The target is sulfurtransferase complex subunit TusB from Gammaproteobacteria.

Target sequence: MILHTINKPAALRLCEKLIQADDQVILIEEGVYLANTDMPGEVSVICTDAMARGWDVGDVKQIDYAEFVSLTVQAEKVCNWF

Starting nanobody, numbered sequentially like the target: QVQLVESGGGLVQAGGSLRLSCAVSGRIFGIEMSGWFRQAPGKEREFVATIEEESGSTLYADSVKGRFTISRDTAKNMVFLQMNSLKIEDTALYYCAVLMVVEYDPGKPQIIEWYWGQGTQVTVSS

All structures and binding effects here are computed, not measured.

What follows from I111G and W114Y? The binder's I111 lies against target K77 and C79, while its W114 covers target T72 and V73 and hydrogen-bonds to T72.

Prediction: A large loss. The mutant cannot be placed reliably on TusB, perhaps because both substitutions shrink CDR3's nonpolar surface. The starting design remains the incumbent.

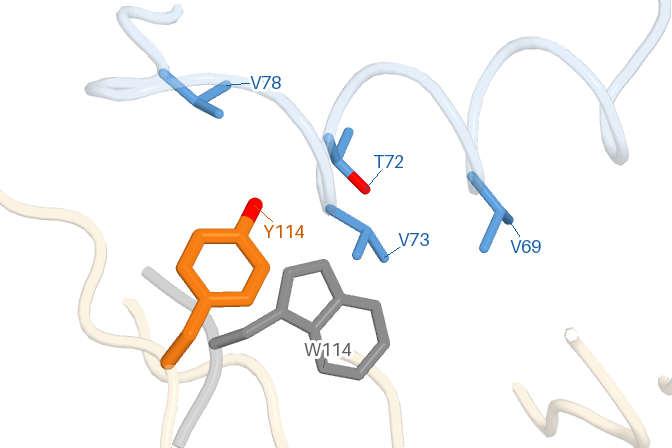
W114Y, overlaid on the earlier pose near target V69, T72, V73 and V78, with the old side chain gray, the new orange and target residues blue. Each close-up shows one of several predicted models, with close polar atoms joined by dashes; some don't hold up in repeat predictions, and the text doesn't count them.

How do E52W and I112L fare? E52 in CDR2 grazes target Y65, and I112 meets target V78 through both its side chain and a backbone hydrogen bond.

Prediction: They improve binding, and this mutant becomes the incumbent. W52 rests against target Y65 and F68, while L112 keeps the V78 contacts and reaches target N80. Binder E32 gains a hydrogen bond to N80, and W114 one to the T72 backbone. Better nonpolar packing at either site could be responsible.

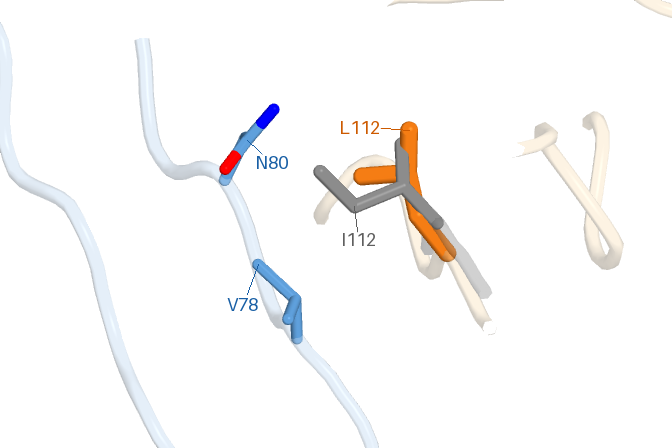
I112L beside target V78 and N80.

What about L59F, Q110H and W114F? L59 contacts target Y65 and A66, Q110 hydrogen-bonds to target N80 and touches F82, and W114 bonds to target T72.

Prediction: Severely deleterious, with no dependable complex. Phenylalanine lacks tryptophan's hydrogen-bond donor, but any of the three could be at fault.

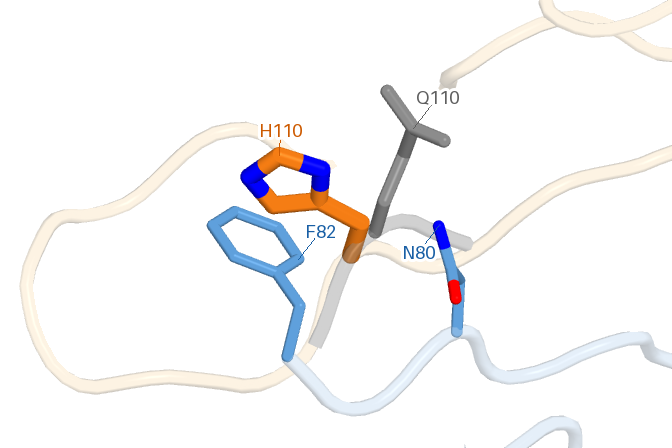
Q110H beside target N80 and F82.

W52 leans on target Y65 and F68, and P109 on target W81. What do W52N and P109E do?

Prediction: They impair binding. E109 still meets W81, but N52 makes no consistent contact. Losing an aromatic ring may outweigh the new contacts from binder Y104 and K108 to target F82.

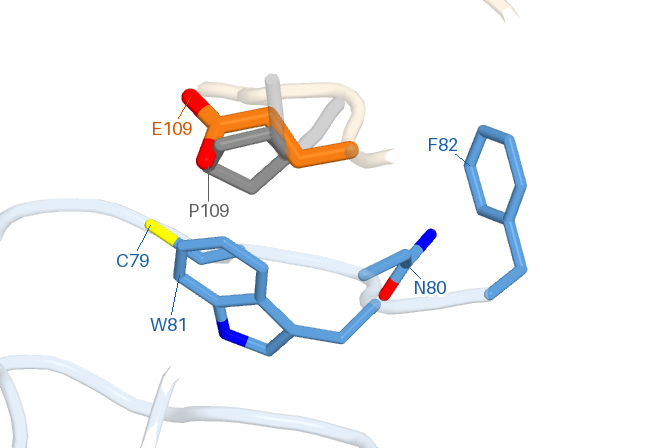
P109E near target C79, N80, W81 and F82.

What happens with T50S, L99P and L112N? T50 touches target V69, L99 brushes target V78, and L112 contacts target V78 and N80.

Prediction: A major loss, leaving the binding mode uncertain. Proline may distort CDR3, and asparagine is probably a poor partner for a valine.

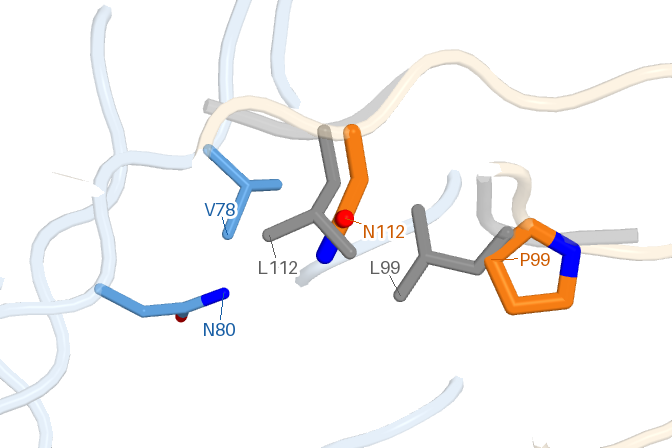
L112N and L99P with target V78 and N80.

How does the binder take I111F and L112T? These neighbors lie along a target strand, I111 at K77 and C79, L112 at V78 and N80.

Prediction: Very harmful, with no credible docking. The strand may not accommodate a bulky ring at 111 or a small polar group at 112.

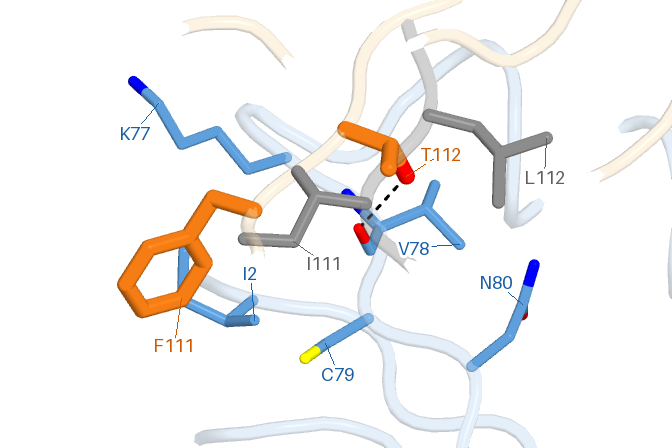
I111F and L112T with target I2 and K77 through N80.

T50 sits against target V69, and L59 against target Y65 and A66. What is the effect of T50V and L59D?

Prediction: Neutral, so the incumbent stays. V50, shaped like threonine, keeps the V69 contact, while D59 only skims Y65. Binder F47 now reaches A66, possibly compensating.

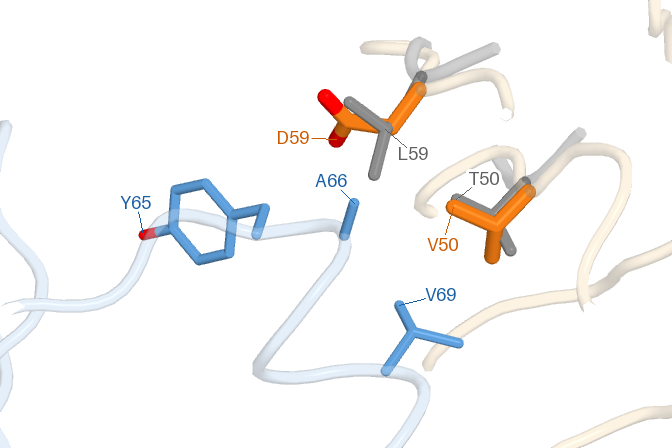
L59D and T50V near target Y65, A66 and V69.

And L59V with W114G? L59 covers target Y65 and A66, and W114 covers target T72 and V73.

Prediction: Binding is greatly impaired, and no trustworthy pose emerges. Since position 59 accepted aspartate, suspicion falls mainly on the missing tryptophan.

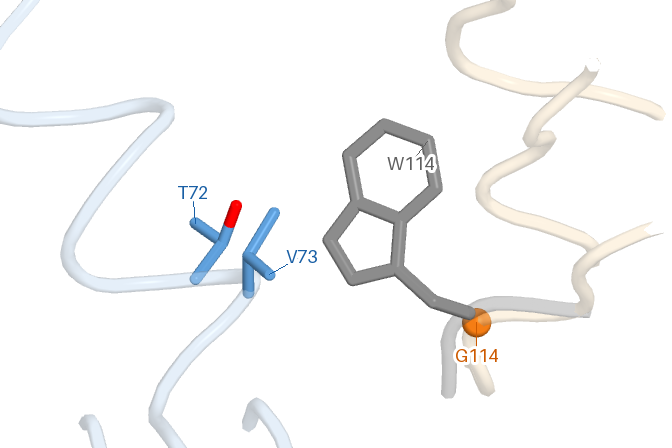
W114G, overlaid on the earlier pose beside target T72 and V73.

What comes of M33S, L112F and E113R? M33 contacts target V69, L112 meets target V78 and N80, and E113 lightly touches target E76 and K77.

Prediction: Strongly deleterious, without a reliable complex. Phenylalanine may crowd the strand, arginine may repel K77, or serine may leave V69 uncovered.

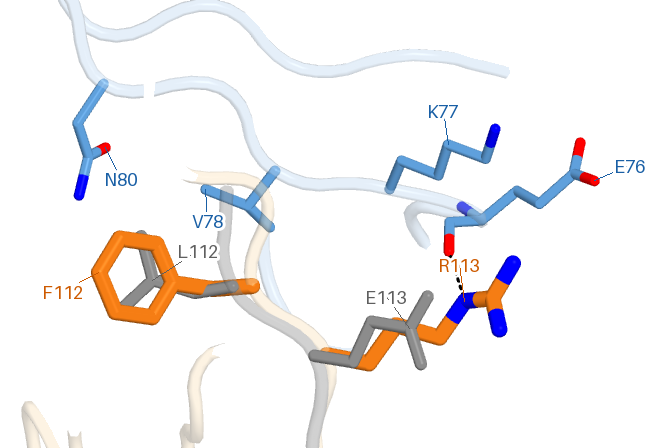
L112F and E113R with target E76, K77, V78 and N80.

How do W52G, P109F and Q110E compare with the incumbent? W52 touches target Y65 and F68, P109 target W81, and Q110 target N80 and F82.

Prediction: A gain, making this the incumbent. F109 lies against W81, E110 keeps the N80 hydrogen bonds, and binder Y104 and K108 engage F82, the latter backbone to backbone. Binder G52, M33 and T50 lose steady contact, so the benefit probably comes from CDR3, perhaps from pairing two aromatic side chains.

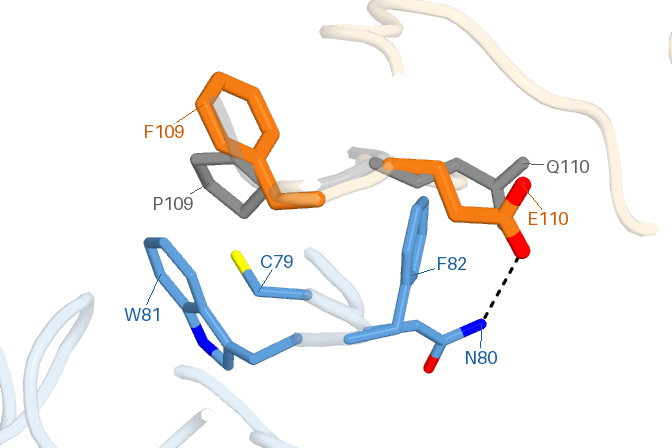
Q110E and P109F near target C79, N80, W81 and F82.

K108 shares a backbone hydrogen bond with target F82, and E110 contacts target N80 and F82. What do K108T and E110S change?

Prediction: They are harmless, but are not carried forward. T108 keeps the backbone bond and touches target L14. S110 gives up packing yet still hydrogen-bonds to N80, suggesting that a small polar residue suffices.

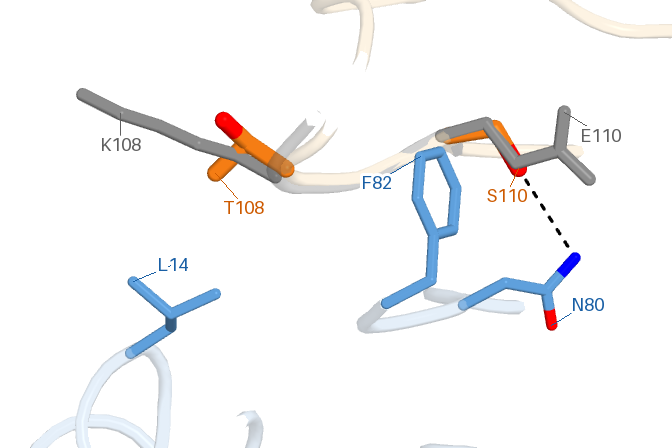
E110S and K108T with target L14, N80 and F82.

What results from F109W and I111V? F109 rests on target W81, and I111 spans target K77 and C79.

Prediction: A large loss. W109 still meets W81, but V111 no longer reaches C79, and binder Y104, E113 and W114 each shed a contact. An oversized ring or a shortened side chain may unsettle the whole loop.

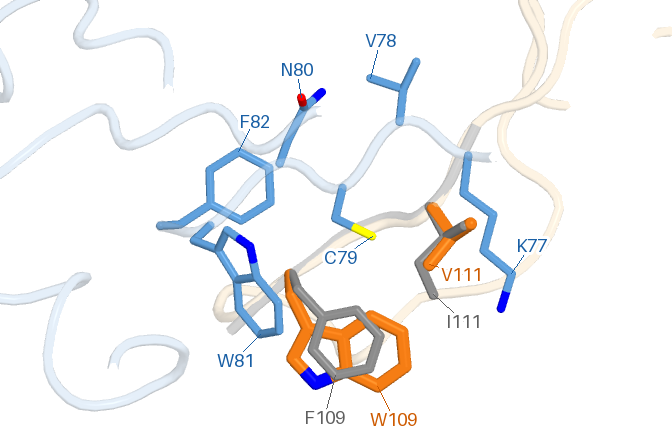
I111V and F109W along target K77 through F82.

What about G52W with E110S? G52 has no lasting target contact, while E110 meets target N80 and F82.

Prediction: Beneficial, and this mutant takes over as incumbent. W52 covers target Y65 and V69, binder M33 and T50 return to V69, and both S110 and E32 hydrogen-bond to N80. E110S was part of a neutral pair earlier, so tryptophan is the likelier contributor, though neither is tested alone.

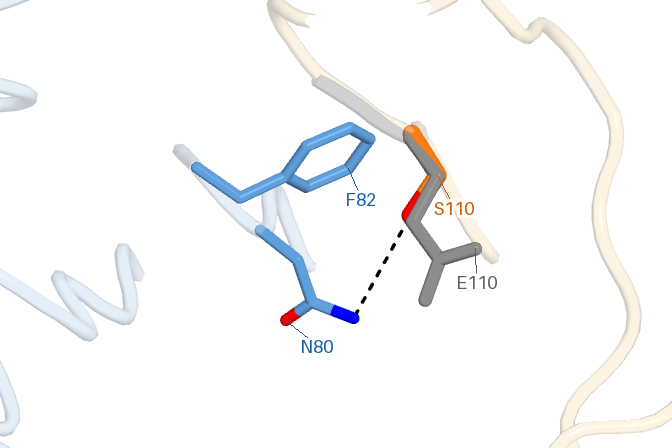
E110S beside target N80 and F82.

L99 grazes target V78, and L112 holds it through side chain and backbone. How do L99Q and L112I fare?

Prediction: Harmful. Q99 adds a hydrogen bond to target T72 and I112 retains V78, but binder E32 loses target N80, T50 loses V69 and W52 loses Y65. The binder may sit a little differently.

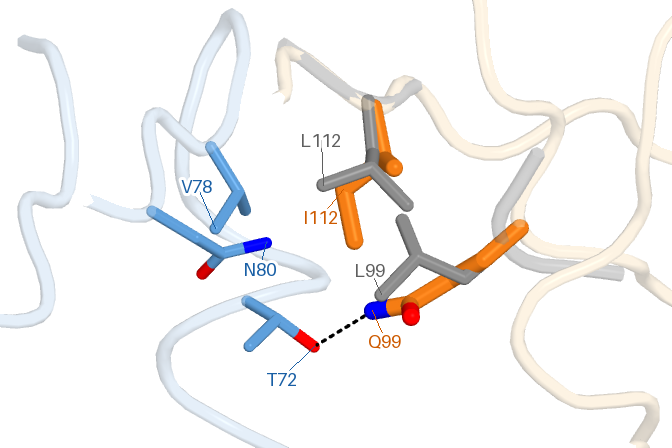
L112I and L99Q with target T72, V78 and N80.

What if two leucines become isoleucines, L59I and L112I? L59 contacts target Y65 and A66, and L112 target V78.

Prediction: Binding is impaired. Both keep their partners, yet binder E32 loses target N80, W52 loses V69 and E113 loses K77. Both mutants carrying L112I lose the E32 bond, hinting that branching close to the backbone fits less well at 112.

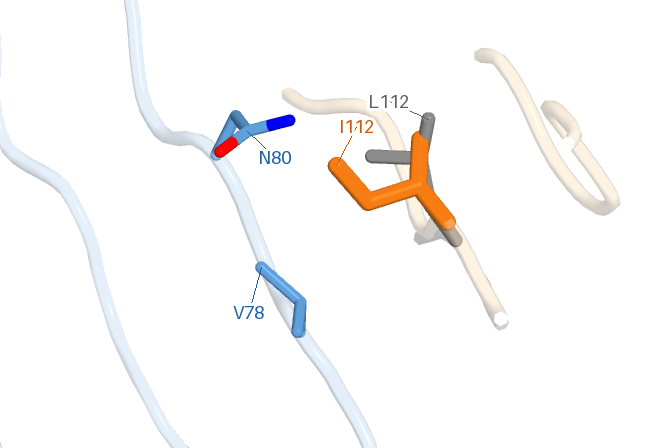
L112I next to target V78 and N80.

E32 hydrogen-bonds to target N80, and F109 lies against target W81. What do E32L and F109L bring?

Prediction: A loss. L109 touches target C79 and W81, but L32 cannot hydrogen-bond through its side chain, and binder S110 also loses a bond to N80. Leaving that amide short of partners may be costly, as may removing the aromatic ring.

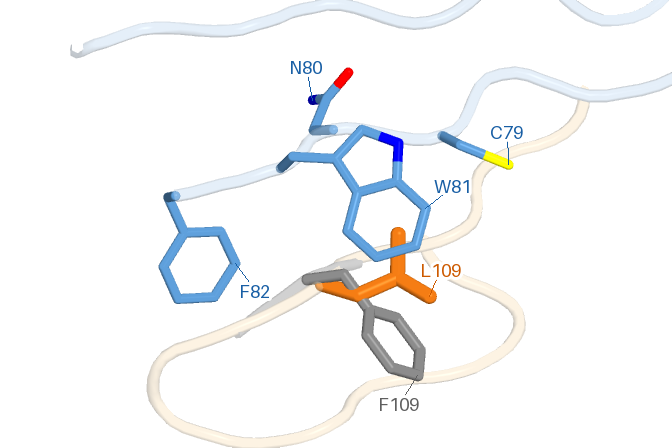
F109L near target C79, N80, W81 and F82.

What is the effect of M33Q and L59I? M33 touches target V69, and L59 target Y65 and A66.

Prediction: Deleterious. I59 keeps its contacts, but Q33 only brushes target F68 and V69. Binder W52 loses Y65 and V69, while F47 gains A66 and V69. Either substitution may disturb this nonpolar cluster.

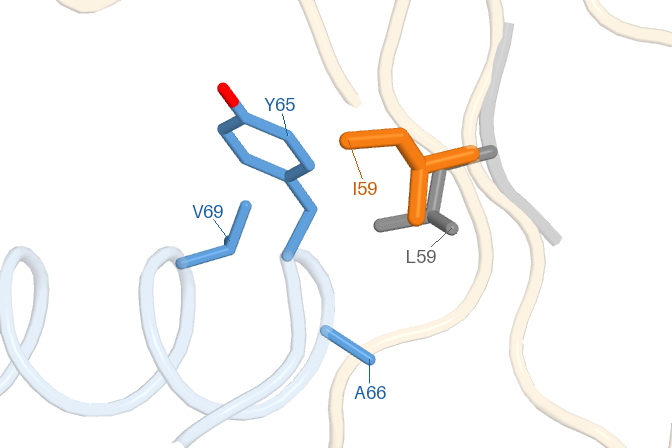
L59I beside target Y65, A66 and V69.

The best design overall carries E52W, P109F, Q110S and I112L. It has a confidently modelled interface and is predicted to bind far better than the starting nanobody.

Final sequence: QVQLVESGGGLVQAGGSLRLSCAVSGRIFGIEMSGWFRQAPGKEREFVATIWEESGSTLYADSVKGRFTISRDTAKNMVFLQMNSLKIEDTALYYCAVLMVVEYDPGKFSILEWYWGQGTQVTVSS

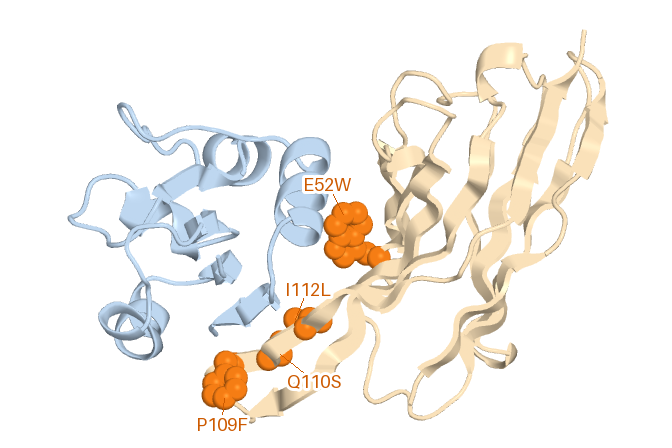
The final complex, with target pale blue, binder pale orange and side chains that differ from the start as orange spheres.

The predictions favor a CDR3 that runs along target K77 to F82, with backbone hydrogen bonds from binder positions 108, 110 and 112. Its preferred side chains are phenylalanine at 109 against target W81, isoleucine at 111 over K77 and C79, and leucine at 112 against V78. Target N80 suits polar partners, such as binder E32 and serine or glutamate at 110, while binder E113 forms a salt bridge with target K77.

On the target helix spanning Y65 to V73, they favor nonpolar cover from binder M33, F37, W52, L59 and W116, with W114 also hydrogen-bonding to target T72. Positions 50, 59 and 108 appear to allow some variation. Avoid replacing W114 or I111, or putting polar or aromatic residues at 112: every such mutant shows a large predicted loss, although each carries other substitutions too.